Client: My target's only cysteine sits in a loop, between a glycine and a glutamate. The protein is a DUF6894 domain-containing protein from Methylobacterium, and the binder is a nanobody.

The target sequence is: MPRFFIDTFDSIVAIDDVGCELPDEAAVREVVRKTLADMLGAEHKGRPAAQYRAEVRDEAGRSILTASVLIVIDKAPERKAAEASEQRGS

The starting nanobody is: EVQLVESGGGLVQPGGSLTLSCAASGFTFSKSNMAWYRQAPGKKRELVAGVNILGYKSYMDSVKGRFTISRDNAKNSVYLQMNSLRAEDTAVYYCAASRFGYSNPAYWGQGTLVTVSS

The predicted pose of the binder on its target:
């Protein structure tokens, strides 16, 4: 079974020197998705934005895919009665 | 409370076998990657075997063909079958649970000593 190395990038760089044996790229994609989701759940508490990246290498050291996740939580734009009035003038 | 409770360590002769068990509680076992690490005196702790949330297994090269990791999500348990033991396998073995791969465990067991000696 092929071995893949999943490096992760946030405030620190975590190089995977252990790897995971996975049967195919579909399994790799699923592991990466779950890894990035877990990083969001653990890190972004109290922040308006968080970004994480993963890079997958094969046993030959070749990068075979990268993935990123970004979450941004902004306050909604203030809605005013003047906005409804200004749409008349537009 | 989170607990990882290991059992099955002991003294064994070279070429012998042991089965390590780890019973988990206090967290969602099926959503955690489970692993066995070991640390020999004066050595860095190293990953021995892991089984991820999809059930795929990984082994360090020196134990491939001799050790088998397995998990039973219904029993919240992970196992390490160790066969053809060598003196170099002597170490404290730790059960660990991780959210991200195997490289940063969130939870650790207390460790169980395996001694391979004649």
């Amino acid at each position: 079974m092929p071995r893949f190395f999943i490096d992760t990038f946030d405030s620190i760089v975590a190089i995977d020197d252990v790897g995971c044996e996975l049967p195919d790229e579909a399994a790799v994609r699923e592991v990466v998705r779950k890894t990035l989701a877990d990083m969001l759940g653990a890190e972004h508490k109290g922040r308006p934005a968080a970004q994480y990246r993963a890079e997958v290498r094969d046993e030959a050291g070749r990068s075979i895919l990268t993935a990123s996740v970004l979450i941004v939580i902004d306050k909604a734009p203030e809605r005013k009665a003047a906005e409804a009035s200004e749409q008349r003038g537009s | 409370e989170v607990q990882l409770v290991e059992s099955g360590g002991g003294l064994v002769q070279p070429g012998g076998s042991l089965t390590l068990s780890c019973a988990a509680s206090g967290f969602t076992f099926s959503k955690s990657n489970m692993a066995w690490y070991r640390q020999a005196p004066g050595k860095k702790r190293e990953l021995v075997a892991g089984v991820n949330i999809l059930g795929y297994k990984s082994y360090m090269d020196s134990v491939k063909g001799r050790f088998t990791i397995s998990r039973d999500n219904a029993k919240n348990s992970v196992y390490l079958q160790m066969n053809s033991l060598r003196a170099e396998d002597t170490a404290v073995y730790y059960c660990a649970a991780s959210r991200f791969g195997y490289s940063n465990p969130a939870y650790w067991g207390q460790g169980t000593l395996v001694t391979v000696s004649s």

Consultant: Every structure and binding outcome here is a computer prediction, not a measurement. Residues are numbered sequentially along each chain, without an antibody numbering scheme.

Client: What happens to affinity when the binder's phenylalanine 100 is mutated to tyrosine?

Consultant: Predicted affinity rises. The starting design has no reliable placement on the target, whereas in this mutant Tyr100, in CDR3, rests against the target's helical Thr35 and Met39. Tyrosine keeps the aromatic ring and adds a hydroxyl, which may suit this partly polar surface. The mutant becomes the running best.

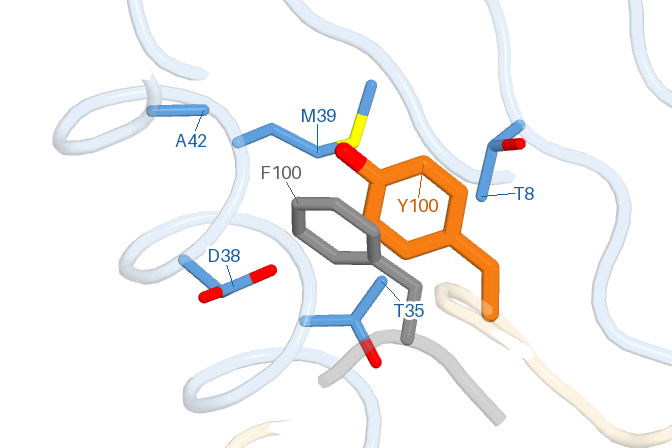
Phenylalanine 100 to tyrosine, with the old side chain in gray, the new one in orange, and target residues including Thr35 and Met39 in blue. Only one of the repeated predictions is pictured each time, with dashes for its possible hydrogen bonds; the text goes by what most predictions agree on, which may be fewer bonds.

Client: Does serine 58 to threonine, in CDR2, help or hurt?

Consultant: Neither, by prediction. Ser58 lies against the target's Glu21 and hydrogen-bonds to its backbone. Threonine does the same and also touches the target's Cys20, with no evident benefit. The running best keeps serine.

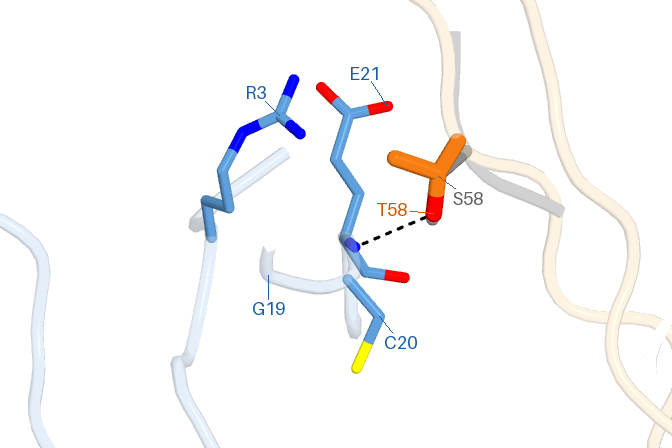
Serine 58 to threonine, beside target Cys20 and Glu21.

Client: Should I worry about lysine 31 to serine, in CDR1?

Consultant: Yes, binding is predicted to worsen. Lys31 has no lasting contact with the target, yet the mutant cannot be placed with confidence. The contacts don't explain this result, and the lysine stays.

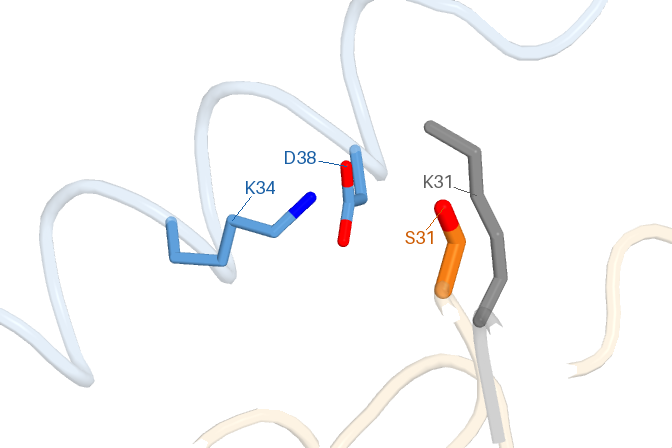
Lysine 31 to serine, with target Lys34 and Asp38.

Client: How does the serine 103 to methionine mutant bind compared with the running best?

Consultant: It is expected to bind far more weakly. Ser103, in CDR3, hydrogen-bonds to Asp16 and Asp17 in the target's loop, while the mutant has no dependable bound structure. Methionine is longer and cannot donate those bonds, so it probably fits this acidic patch poorly.

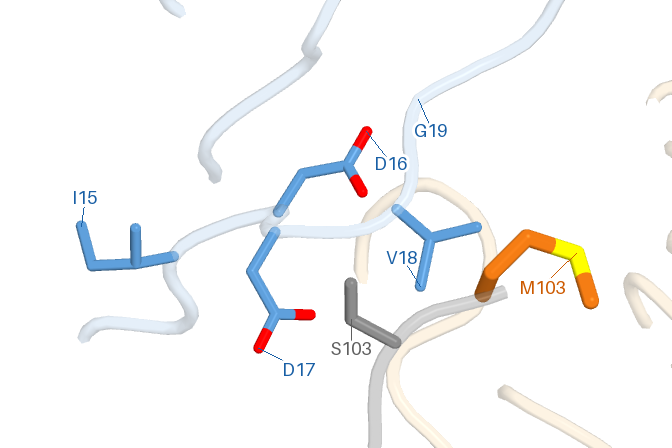
Serine 103 to methionine, near target Asp16 and Asp17.

Client: What's the effect of tyrosine 59 to lysine?

Consultant: Negative, and strongly so in the prediction. Tyr59, in CDR2, uses its backbone to hydrogen-bond with the target's Arg3 and Glu21. Lysine has the same backbone atoms, yet the complex becomes uncertain. Perhaps the ring helps hold this stretch of the binder in position.

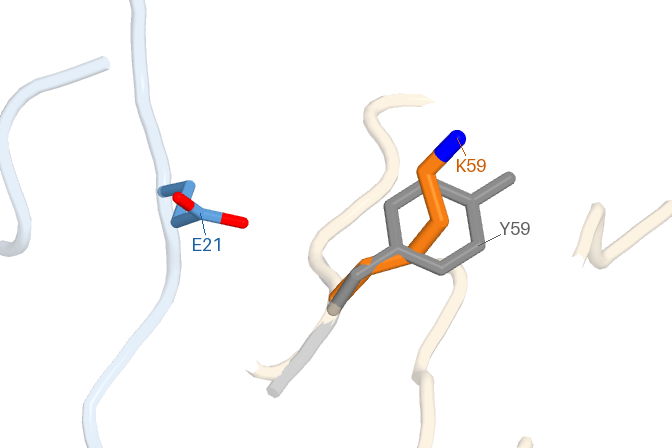
Tyrosine 59 to lysine, overlaid on the earlier design's pose, with target Glu21.

Client: What happens to affinity with serine 58 to asparagine?

Consultant: Computed affinity falls, and no clear binding arrangement emerges. The serine hydroxyl bonds to the backbone of the target's Glu21. Asparagine can form hydrogen bonds too, but its larger amide may not match the geometry that serine and threonine share.

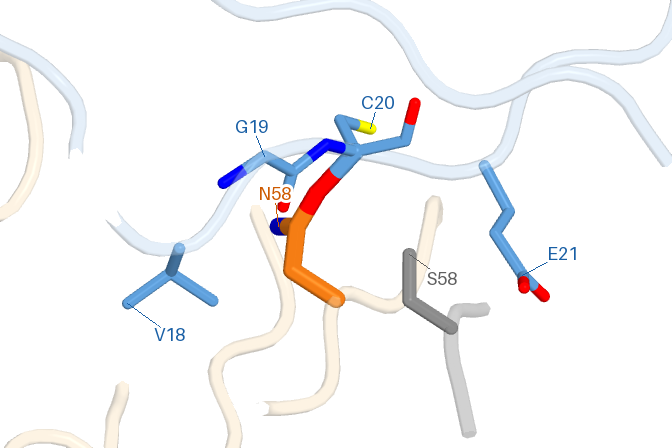
Serine 58 to asparagine, alongside target Val18 through Glu21.

Client: Does serine 58 to alanine help or hurt?

Consultant: It hurts predicted binding, and the binder's placement is again unsure. Alanine removes just the hydroxyl that bonds to the target's Glu21. Since it is too small to crowd anything, the hydroxyl itself seems to matter.

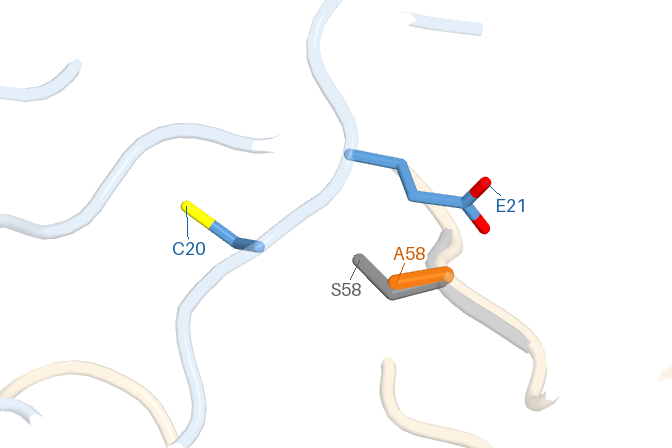
Serine 58 to alanine, overlaid on the earlier design's pose, with target Cys20 and Glu21.

Client: Is tyrosine 59 to glutamate anything to worry about?

Consultant: Yes, binding is predicted to worsen sharply. Tyr59's backbone bonds to the target's Arg3 and Glu21, but the mutant gives no trustworthy complex to compare. Both a positive and a negative replacement do badly, which points to loss of the tyrosine more than to the sign of the charge.

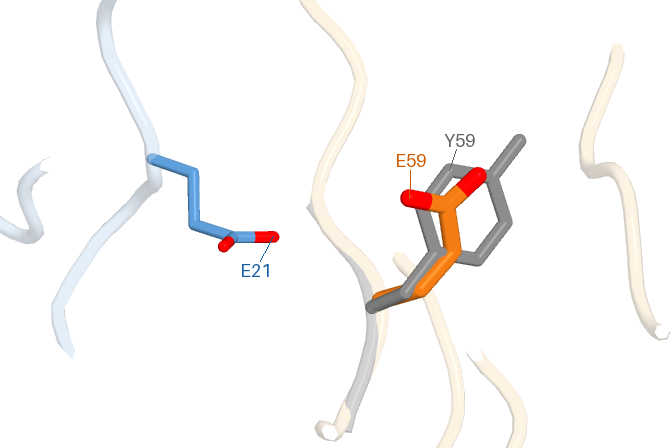
Tyrosine 59 to glutamate, overlaid on the earlier design's pose, with target Glu21.

Client: Describe how the serine 103 to arginine mutant compares with the running best.

Consultant: Its modelled binding is much weaker, with no settled position on the target. Arginine might look like a natural partner for the target's Asp16 and Asp17, but serine already reaches them with a very short side chain. As with methionine, the likely trouble is size, which a complementary charge does not appear to offset.

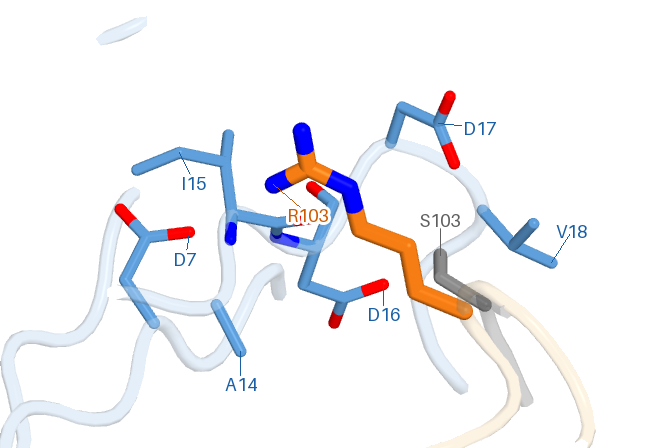
Serine 103 to arginine, overlaid on the earlier design's pose, with target Asp7, Asp16 and Asp17.

Client: What does arginine 99 to tyrosine do to binding?

Consultant: Negative, by a wide computed margin. Arg99, in CDR3, only grazes the target's Asp38 and Ala42, yet the mutant has no reliable bound arrangement. Arginine may offer a useful charge near that aspartate or support the shape of CDR3, but such faint contacts cannot settle it.

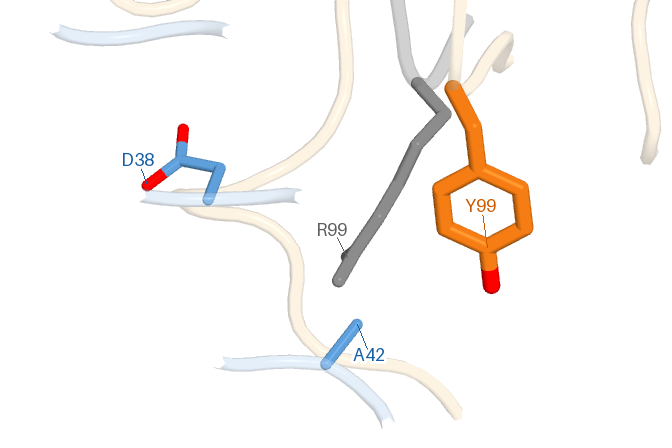
Arginine 99 to tyrosine, with target Asp38 and Ala42.

Client: What happens to affinity with arginine 99 to proline?

Consultant: Predicted affinity falls, though less than with tyrosine. Arginine's light touch on the target's Asp38 and Ala42 gives way to an uncertain complex. Proline restricts the backbone and, like tyrosine, removes the positive charge, so either could contribute. Arg99 stays.

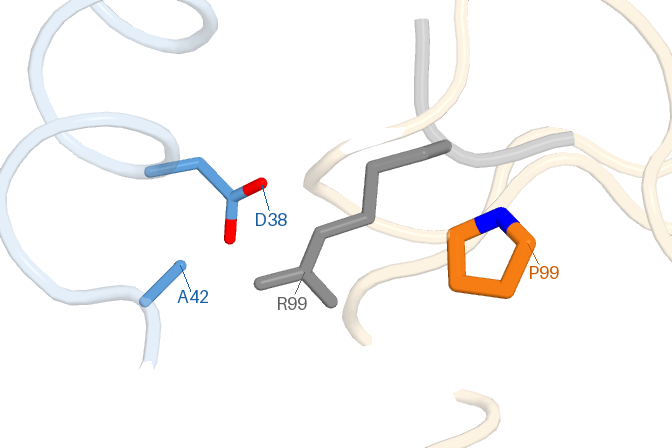
Arginine 99 to proline, overlaid on the earlier design's pose, with target Asp38 and Ala42.

Client: Does asparagine 52 to leucine help or hurt?

Consultant: It helps predicted binding greatly. Asn52, in CDR2, merely brushes the target's Leu22 and Val31, while leucine nestles against Cys20 in the target's loop and Val31 in its helix. These are nonpolar side chains with little to offer an amide, so a hydrocarbon of similar size probably fills the space better and is easier to bury. This mutant, carrying Leu52 and Tyr100, becomes the running best.

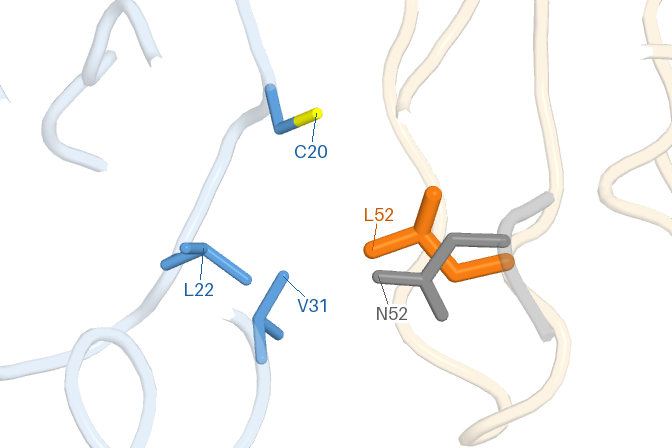
Asparagine 52 to leucine, among target Cys20, Leu22 and Val31.

Client: With Leu52 in place, should I worry about tyrosine 59 to lysine?

Consultant: Yes, binding is still predicted to be far worse. Position 59 loses its backbone bonds to the target's Arg3 and Glu21, and the lysine only skims the target's Arg3 and Val18. The binder's Ser58 also lets go of Glu21, and its Tyr102 leaves Val18.

New contacts do appear: the binder's Lys57 pairs backbone to backbone with the target's Glu21, and its Asp61 forms a salt bridge with the target's Arg3. They evidently don't compensate. The rearrangement fits the idea that Tyr59 keeps its neighbours aligned, and the running best retains it.

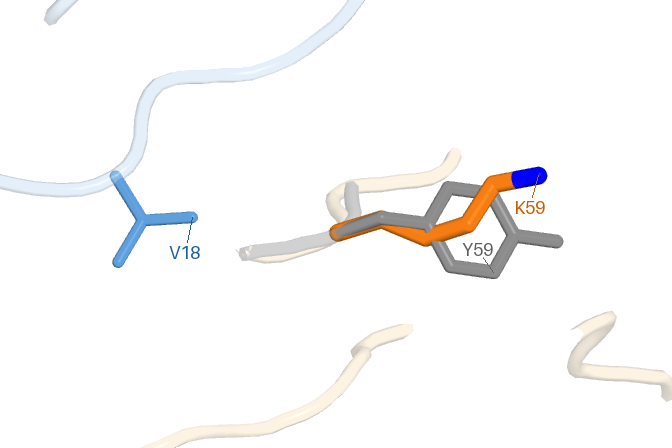
Tyrosine 59 to lysine, with the old binder overlaid on the new pose beside target Val18.

Client: How does the tyrosine 102 to arginine mutant bind relative to the running best?

Consultant: Far more weakly, as modelled. Tyr102, in CDR3, covers the target's Val18 and Cys20, and with arginine the binder has no convincing placement. A flexible, charged side chain is probably a poor substitute for a broad ring on this nonpolar part of the loop.

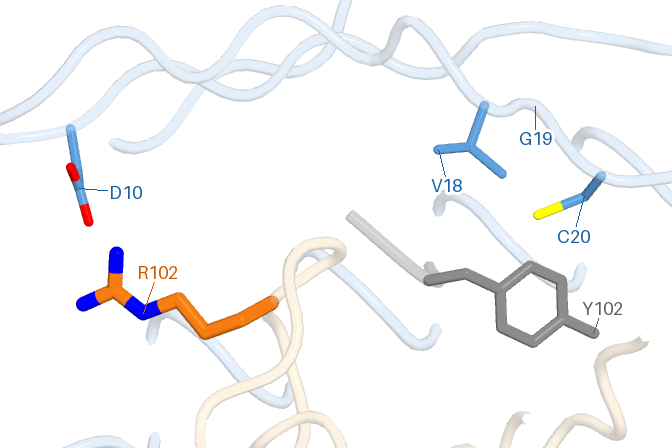
Tyrosine 102 to arginine, overlaid on the earlier design's pose, with target Val18 and Cys20.

Client: What's the effect of serine 32 to tyrosine?

Consultant: Positive, according to the prediction. Neither residue at this CDR1 position makes a persistent contact with the target, so direct contacts don't explain the gain. Elsewhere, the binder's Lys64 no longer sits close to the target's Arg3. That could ease repulsion between like charges, though the link to position 32 is unclear. Tyr32 joins Leu52 and Tyr100 in the running best.

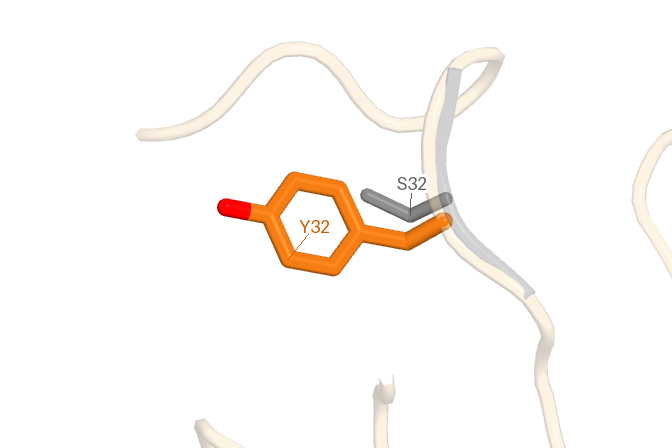
Serine 32 to tyrosine, with no target residue close enough to be drawn.

Client: What happens to affinity when serine 58 to threonine goes into this version?

Consultant: Computed affinity holds about steady. Threonine again preserves serine's contact with the target's Glu21, including the bond to its backbone, and adds a contact with the target's Cys20. The extra methyl group seems tolerated but unrewarded, so serine remains.

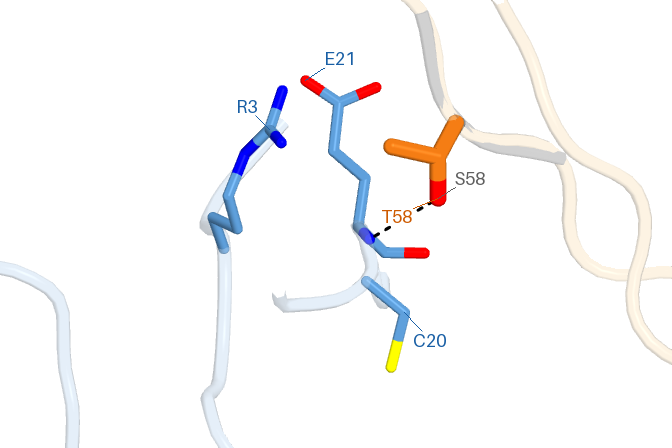
Serine 58 to threonine, with target Arg3, Cys20 and Glu21.

Client: Does leucine 54 to histidine help or hurt?

Consultant: It hurts predicted binding badly. Leu54, in CDR2, leans on Glu30, Val31 and Lys34 of the target's helix, whereas the mutant cannot be positioned reliably. Glutamate and lysine have charged tips, but their hydrocarbon stems can form a nonpolar surface with a neighbouring valine. Leucine probably suits that surface better than a polar ring does.

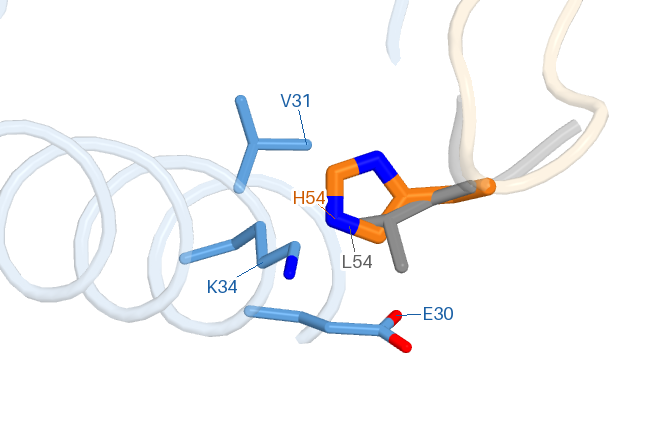
Leucine 54 to histidine, overlaid on the earlier design's pose, with target Glu30, Val31 and Lys34.

Client: Should I worry about serine 103 to asparagine?

Consultant: No, it seems to leave predicted binding alone. In the running best, Ser103 hydrogen-bonds to the target's Asp16, and asparagine sits against that residue without the bond. So the bond appears dispensable here, and methionine and arginine may have suffered mainly from their length, although they were in an earlier version of the binder. Serine is kept.

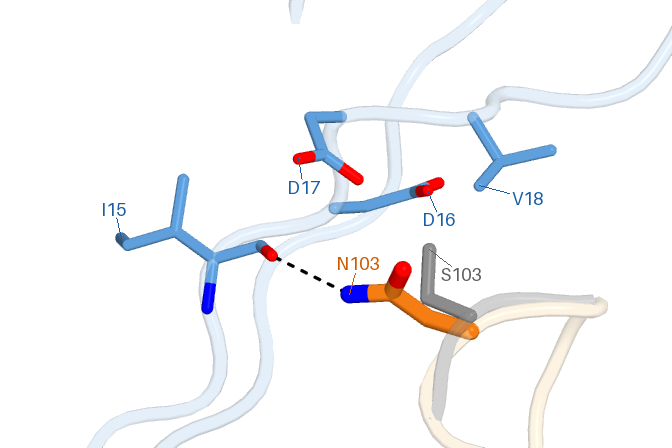
Serine 103 to asparagine, beside target Asp16 and Asp17.

Client: Describe how the leucine 52 to valine mutant binds compared with the running best.

Consultant: It is expected to bind much more weakly. Leucine spans the target's Cys20 and Val31, but valine loses the cysteine and scarcely reaches Val31. The binder's Tyr56 also stops resting against the target's Glu30, while its Tyr100 picks up a contact with the target's Thr8. Asparagine is polar and valine is short, so this position seems to need both nonpolar character and reach.

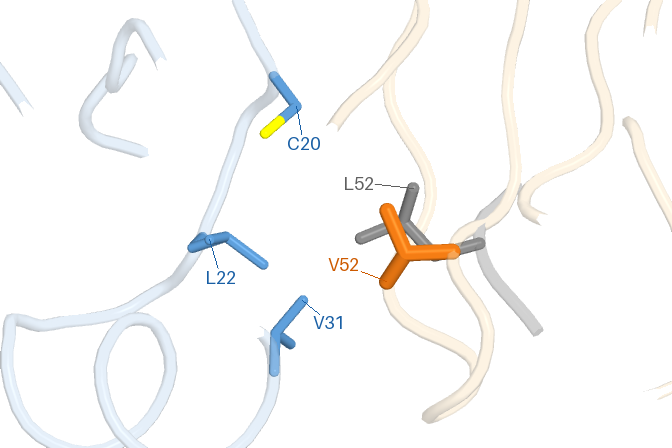
Leucine 52 to valine, among target Cys20, Leu22 and Val31.

Client: Which design ranks highest overall?

Consultant: The one combining phenylalanine 100 to tyrosine, asparagine 52 to leucine and serine 32 to tyrosine. It is predicted to bind far better than the start, and its interface is modelled with confidence.

Its sequence is: EVQLVESGGGLVQPGGSLTLSCAASGFTFSKYNMAWYRQAPGKKRELVAGVLILGYKSYMDSVKGRFTISRDNAKNSVYLQMNSLRAEDTAVYYCAASRYGYSNPAYWGQGTLVTVSS

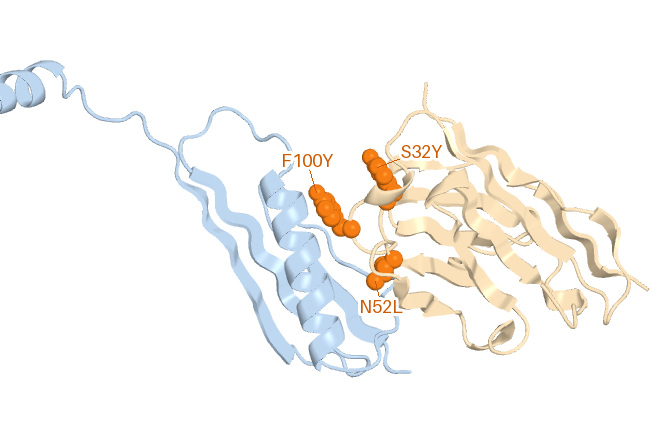
The whole final complex, with the target in pale blue, the binder in pale orange, and the changed side chains Tyr32, Leu52 and Tyr100 as orange spheres.

Client: So what does this target want from a binder?

Consultant: The predictions favor nonpolar cover for the cysteine-bearing loop and the helix beside it. In CDR2, Leu52 bridges the target's Cys20 and Val31, while Ile53 and Leu54 lie against the helix. The binder's Tyr56 stretches from the target's Leu22 and Pro23 to its Ala27, Glu30 and Val31, hydrogen-bonding to Glu30. In CDR3, Tyr100 meets the target's Thr35 and Met39, and Tyr102 covers its Val18 and Cys20, with framework Leu47 also against Val18. The roles of the binder's Leu47, Ile53 and Tyr56 rest on the modelled structure alone.

At the polar edges, the predictions favor a small hydroxyl side chain, serine or threonine, at binder position 58 to meet the backbone of the target's Glu21. They prefer tyrosine at 59, whose backbone bonds to the target's Arg3 and Glu21, and framework Lys64 adds a modelled salt bridge to that glutamate. Binder position 103 does best with a compact polar residue, serine or asparagine, beside the target's Asp16. The binder's Lys31, Tyr32 and Arg99 are also favored, despite little or no direct contact.

In the binder, the predictions argue against a short or polar residue at 52, histidine at 54, loss of the hydroxyl at 58, charged replacements for the rings at 59 and 102, and long side chains at 103, even one whose charge complements the target.